# Fitting a minibinder to the sheet edge of MoaE

The surface covered on molybdenum cofactor biosynthesis protein MoaE, from Chloroflexota, comprised an exposed β-strand, nearby loops, and a helix bearing hydrophobic and charged side chains. An 84-residue minibinder paired its fourth strand with that strand and laid its helix against the target's.

Target sequence: MVETRREDFCVDEIIKKMKSPKSGALSIYLGTVREFPEGVGLEFEESSRAAQILGEIRERAIDRFEVEDVAIIHRVGFLGISENIVLVAVSAAHRESAFSACKSIIDDIKDLHKSWGREVWKQKST

Starting binder: GLRWREVVRVRVGDATITIYVARLGGNYILIVPIESRSPFAFDYDYIYIILNDDDDDDDDEDVEREATRDVLEFAVSLVLSDAQ

A model of the two together, with the target as the first chain:
């Protein structure tokens, strides 16, 4: 599953969807907006290209690693400090595969963030 | 609810990796907060690892120790990739 959406997501709901008695490991990465000097948040415009790239990232991870399922949920719009940005979930029979796939996906998403998303800064008050 | 036990706290560059472990039914659950001082990172704030305790005859202390080591290596690799 790959999704972009404005609405927040709940980590617990994703865990429930992806837990399997057949899986040895479920690895979940949650990225949030950190505080940064003079910043108020991040903005990710809706982008069909970004959604397509997220889909390609998922398909490459499934092709390259021994995993059972991959979910990527990425938010769009304005995200304030501490709000969720992205969730990556990988289920696999073995934790090493889950970790390797998860890291590969995270690295690829960070590459996408070089051209998608921007920092939003405080306006100077008069 | 879950009873969390801190089992690792290490500093890697400007990041602090902490690993908490809890047991819930047949699962080990590890939460890995990664606290970084980087001002412009989108971030690895939390990693949730859920491991089934499904090995029929393994030693529980050895399983937790090996899983914690593997999780730490994973978290360190994320921090080091980000430092580039």

All structures here were modeled rather than measured, so every effect on binding is a prediction. Each variant was made by replacing binder residues in the current lead, the best design up to that point, and was compared with it.

## Phe42 to Arg and Tyr44 to Asp

Phe42, in the binder loop before the pairing strand, touched target Leu42 and His113. Tyr44, on that strand, touched target Tyr29 and Ile106. The double replacement ranked higher and became the current lead.

Arg42 formed a salt bridge with target Glu119 and a backbone hydrogen bond with Arg34, while Asp44 paired with the backbone of target Thr32. The extended pairing and complementary charge probably helped, though neither replacement was tested alone.

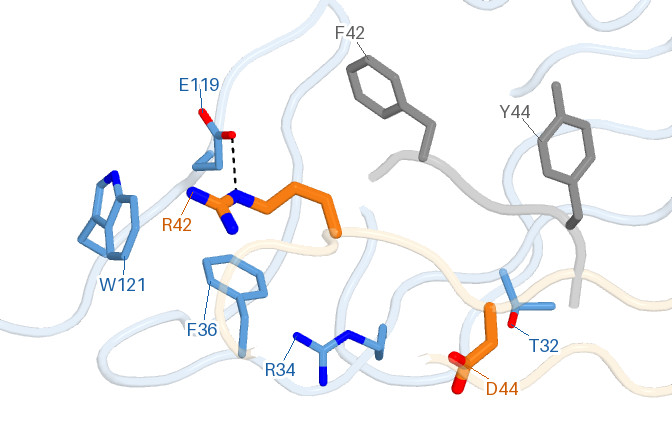
Phe42 to Arg and Tyr44 to Asp, old side chains gray and new ones orange, near target Thr32, Arg34 and Glu119 in blue. Each close-up shows one of several predicted models, with close polar atoms joined by dashes; a bond that most other predictions lack is treated as absent in the text.

## Arg42 to Ala, Asp44 to Asn, Asp70 to Ser and Phe74 to Tyr

Binder Arg42 and Asp44 made the contacts just described. On the binder helix, Asp70 formed a salt bridge with target Arg95, and Phe74 rested against target Phe99, Cys102 and Lys103. Predicted affinity decreased sharply.

The binder shifted. Of the new residues, only Tyr74 made a lasting contact, with target Arg95. Losing anchors in two regions plausibly explained the decline.

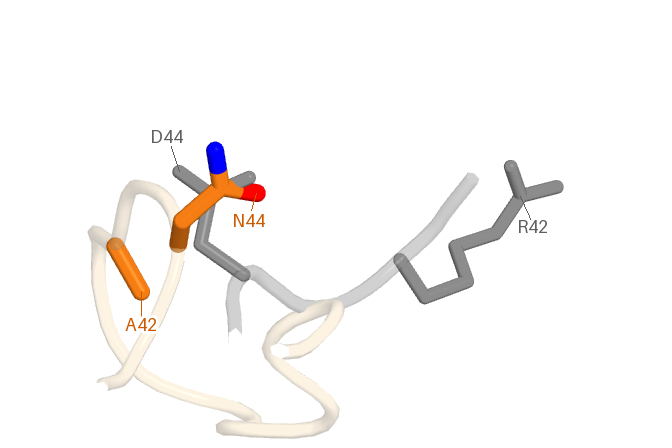
Arg42 to Ala and Asp44 to Asn, with no target residue near enough to draw.

## Asp70 to Phe

Binder Asp70, the salt-bridge partner of target Arg95, was replaced alone. The calculation strongly disfavored the change. Phe70 lay against target Glu96 and Phe99, and binder Glu66 took up a bridge to Arg95, but these contacts apparently could not substitute for the aspartate's.

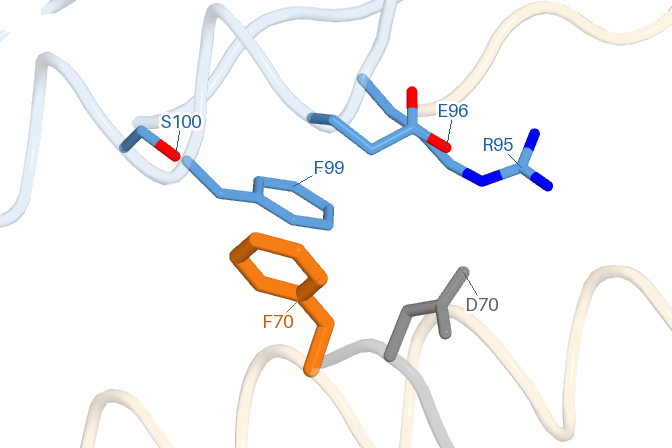
Asp70 to Phe beside target Arg95, Glu96 and Phe99.

## Ser36 to Arg and Leu78 to Tyr

Ser36, on the binder's third strand, grazed target Arg34, while helical Leu78 sat against target Lys103 and Ile106. This variant ranked far lower.

Arg36 remained peripheral. Tyr78 kept only Ile106, and binder Phe74, Ser77 and Asp82 each lost a contact, suggesting that the larger ring disturbed the seating of the helix.

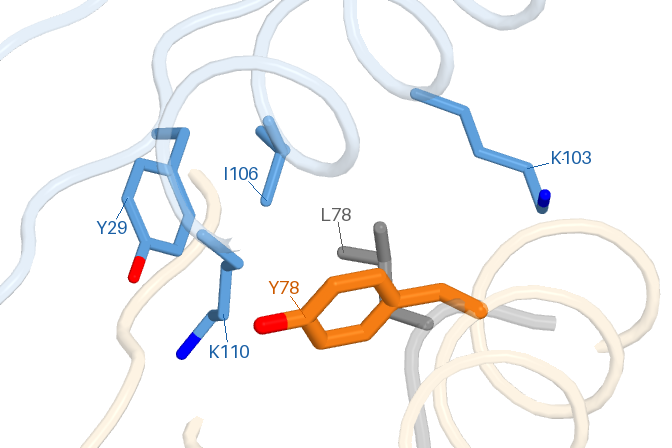
Leu78 to Tyr near target Lys103, Ile106 and Lys110.

## Ser81 to Arg

On the binder helix, Ser81 hydrogen-bonded to target Lys103. Its replacement was predicted to be harmless but no help, and was not kept. Arg81 formed salt bridges with target Asp107 and Asp111, which may only have offset the lost bond and the cost of ordering a flexible side chain.

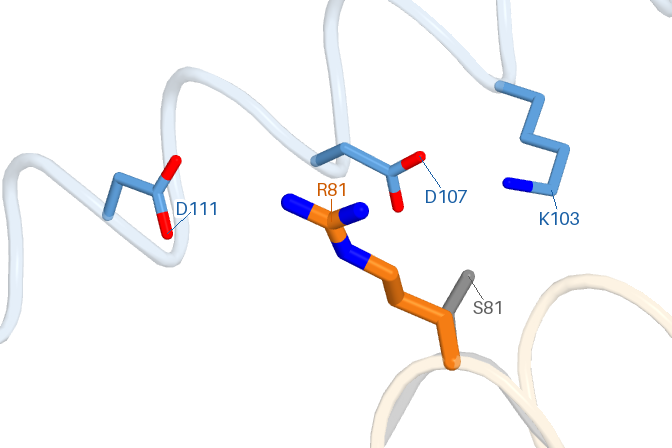
Ser81 to Arg with target Lys103, Asp107 and Asp111.

## Ala67 to Phe

Helical Ala67 only just reached target Arg95. With phenylalanine, predicted affinity increased, and this variant became the current lead.

The ring settled against Arg95, which also gained a salt bridge with binder Glu66. Aromatic rings suit arginine's flat, charged group, so Phe67 may have steadied it.

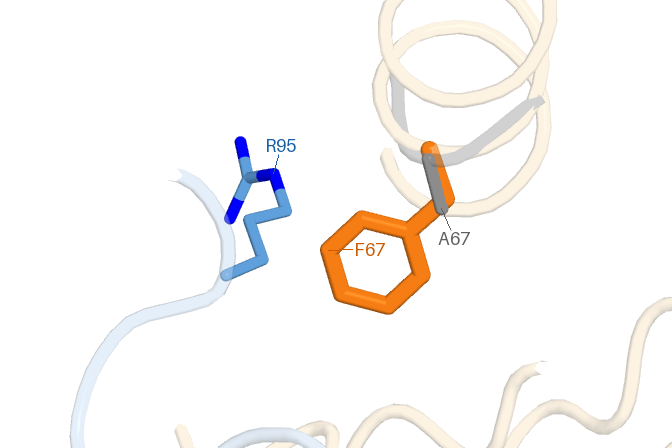
Ala67 to Phe beside target Arg95.

## Ile50 to Ser

On the pairing strand, Ile50 touched target Ile15 and Leu26 and bonded to the Leu26 backbone. The replacement was computed to be highly unfavorable.

Ser50 merely brushed target Gly24, and binder Tyr48 lost contact with target Val11 and Leu30. Losing both the hydrophobic contacts and the backbone bond probably loosened this end of the strand.

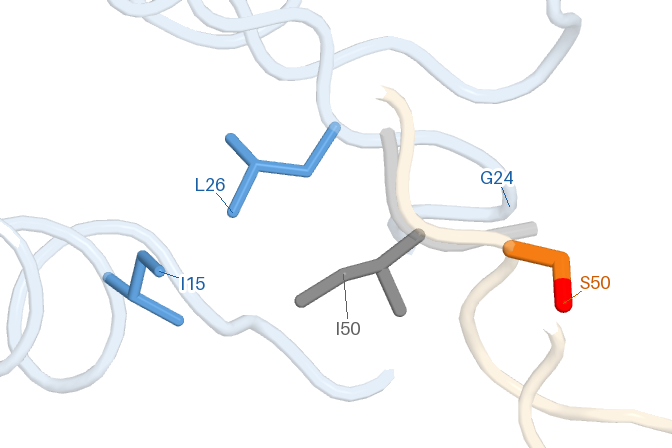
Ile50 to Ser near target Ile15, Gly24 and Leu26.

## Asn27 to Glu, Arg42 to Trp, Val71 to Leu and Ser81 to Lys

Third-strand Asn27 grazed target Lys19, and Arg42 bridged to target Glu119. Helical Val71 and Ser81 met target Phe99 and Lys103, respectively. Together the replacements ranked much lower.

Glu27 gained a salt bridge to Lys19, and Leu71 kept Phe99. Trp42 found other contacts, including target Phe44 and His113, but lost arginine's bridge and backbone bond, while Lys81 put positive charge beside target Lys103. Either could have outweighed the gains.

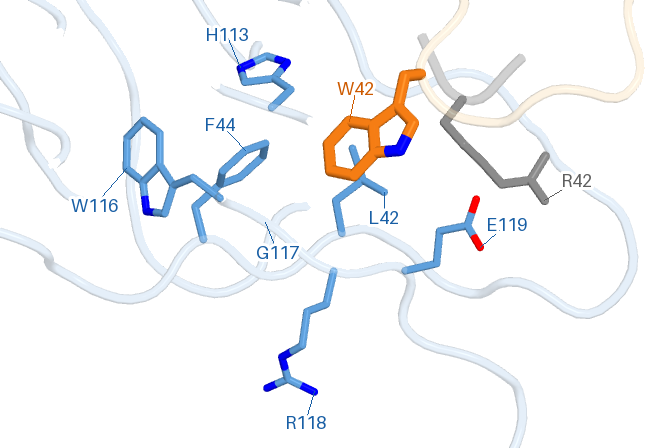
Arg42 to Trp among target Leu42, Phe44, His113 and Glu119.

## Tyr48 to Arg, Ile49 to Val, Leu51 to Met and Phe67 to Glu

Along the pairing strand, Tyr48 touched target Val11, Ile28 and Leu30, Ile49 met target Phe99, and Leu51 met target Ala25 and Arg95. Binder Phe67 also leaned on Arg95. The combination was predicted to be very harmful.

The binder could not be placed reliably, leaving its contacts unknown. Putting charged Arg48 on a hydrophobic patch was one possible cause.

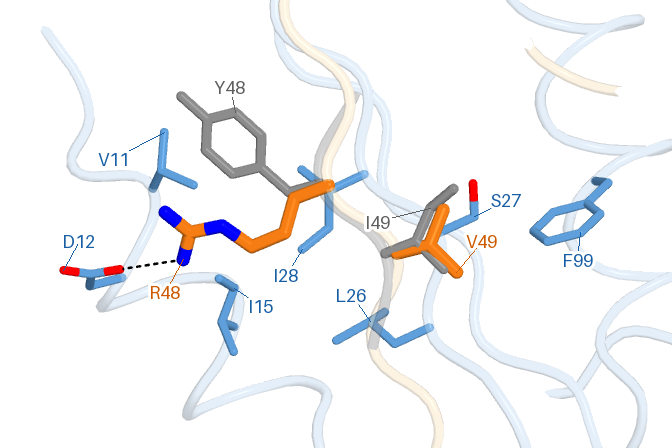
Tyr48 to Arg and Ile49 to Val near target Val11, Ile28 and Phe99.

## Gly26 to Asn, Arg37 to Lys, Ile50 to Ser and Leu78 to Ile

In the binder's loops, Gly26 had no lasting partner and Arg37 skimmed target Arg34. Ile50 touched target Ile15 and Leu26, and Leu78 touched target Lys103 and Ile106. This variant ranked far below the current lead.

No dependable arrangement of the complex emerged. Altering hydrophobic contacts on both strand and helix may have contributed.

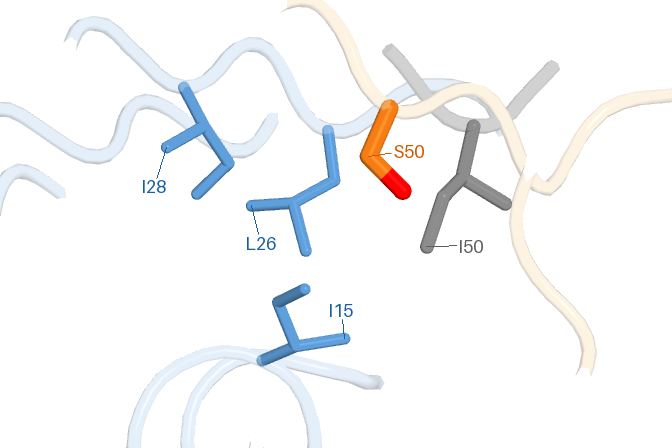
Ile50 to Ser with target Ile15, Leu26 and Ile28.

## Asp43 to Phe, Ile50 to Ser, Asn52 to Arg and Leu80 to Glu

On the pairing strand, Asp43 bridged to target Lys110, Ile50 touched target Ile15 and Leu26, and Asn52 paired with target Gly24. Helical Leu80 had no stable target contact. The calculation favored this variant, and all four replacements entered the current lead.

Phe43 nestled against target Leu42, Ile85 and His113. Arg52 kept its pairing and added hydrogen bonds to the backbone of target Lys22 and Ser23, while Glu80 stayed out of the interface. Ser50, strongly disfavored alone, here retained the Leu26 backbone bond. New anchors at both ends of the strand may have compensated for it, so the result did not show that serine helped.

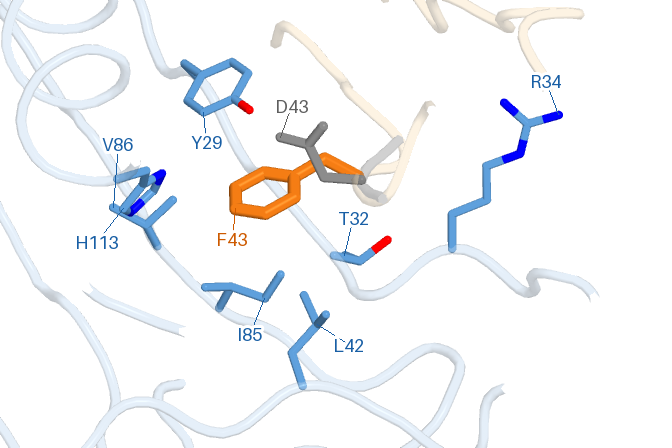
Asp43 to Phe among target Leu42, Ile85 and His113.

## Ala41 to Val, Phe43 to Leu, Leu51 to Arg and Asp70 to Leu

Loop residue Ala41 touched target Arg34, and Phe43 covered the patch around target Ile85. Leu51 contacted target Ala25 and Arg95, and Asp70 bridged to that arginine. A large decrease in predicted affinity followed.

The placement was too uncertain to reveal contacts. Adding positive charge near target Arg95 while removing its acidic partner may have caused repulsion.

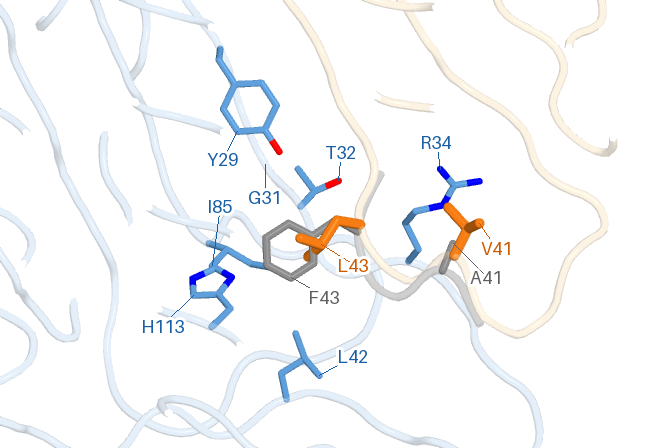
Phe43 to Leu and Ala41 to Val near target Arg34, Leu42, Ile85 and His113.

## Arg42 to Ile

Binder Arg42 bonded to the backbone of target Arg34, touched Phe36 and Leu42, and bridged to Glu119. The isoleucine variant ranked lower. Ile42 preserved the backbone bond and packing but not the salt bridge, suggesting that arginine's charge itself mattered.

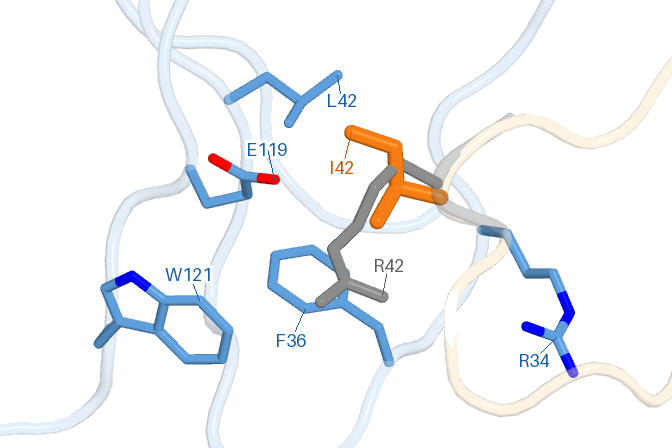
Arg42 to Ile with target Arg34, Phe36, Leu42 and Glu119.

## Leu78 to Glu

Helical Leu78 rested on target Lys103 and Ile106. Glutamate there was computed to be strongly unfavorable. Glu78 reached the same partners but lay close to target Asp107, so repulsion and the cost of holding a charge against hydrophobic surface were likely reasons.

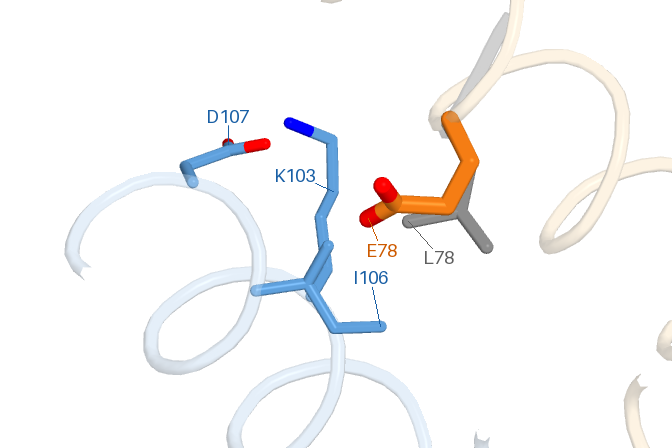
Leu78 to Glu beside target Lys103, Ile106 and Asp107.

## Asp56 to Gly

Asp56 sat in a binder loop with no persistent target contact. Predicted affinity was essentially unchanged, and the current lead stood. Gly56 found no partner either, consistent with a position outside the interface.

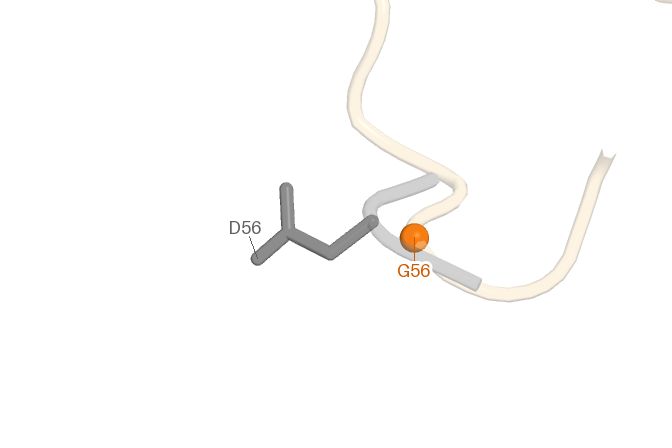
Asp56 to Gly, with no target residue close enough to show.

## Phe43 to Tyr and Tyr46 to Pro

Binder Phe43 touched target Leu42, Ile85 and His113. Mid-strand Tyr46 lay against target Leu30 and Thr32 and bonded to the Leu30 backbone. The pair was heavily disfavored by the calculation.

Tyr43 moved to target Tyr29 and Lys110 and hydrogen-bonded to His113, while Pro46 scarcely reached the target. Proline lacks a backbone amide hydrogen and probably interrupted the pairing, although the hydroxyl of Tyr43 may have contributed.

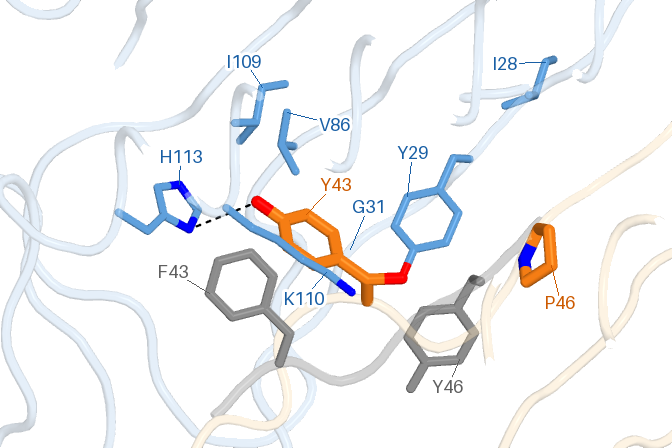
Phe43 to Tyr and Tyr46 to Pro near target Ile28, Tyr29, Lys110 and His113.

## The final design and what the target wants

The best design ranked far above the start. It carried Phe42 to Arg, Asp43 to Phe, Tyr44 to Asp, Ile50 to Ser, Asn52 to Arg, Ala67 to Phe and Leu80 to Glu.

Final binder: GLRWREVVRVRVGDATITIYVARLGGNYILIVPIESRSPFARFDDYIYISLRDDDDDDDDEDVEREFTRDVLEFAVSLVESDAQ

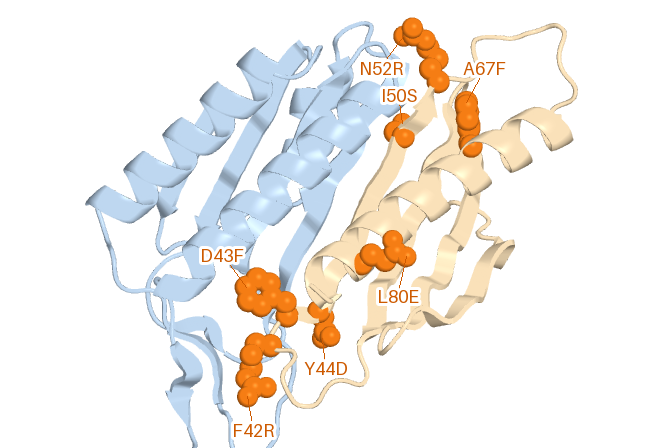
The final complex, with the target pale blue, the binder pale orange and side chains that differ from the start as orange spheres.

The predictions favored unbroken backbone pairing from binder positions 42 to 52, along target Arg34 to Gly24. Position 42 preferred a positive side chain facing target Glu119. An aromatic ring at 43 and a long hydrogen-bond donor at 52 appeared to secure the ends, though they were favored only in combination.

On the binder helix, the calculation favored an aromatic residue at 67 and an acid at 70, both meeting target Arg95, and leucine at 78 against target Ile106. Binder Ile49, Val71 and Phe74 supplied hydrophobic cover for target Phe99.

The predictions argued against acid at 78 and against serine at 50 without support elsewhere. Less certainly, since these came with other replacements, they disfavored proline in the pairing strand, arginine at 48 or 51, and a bulky ring at 78.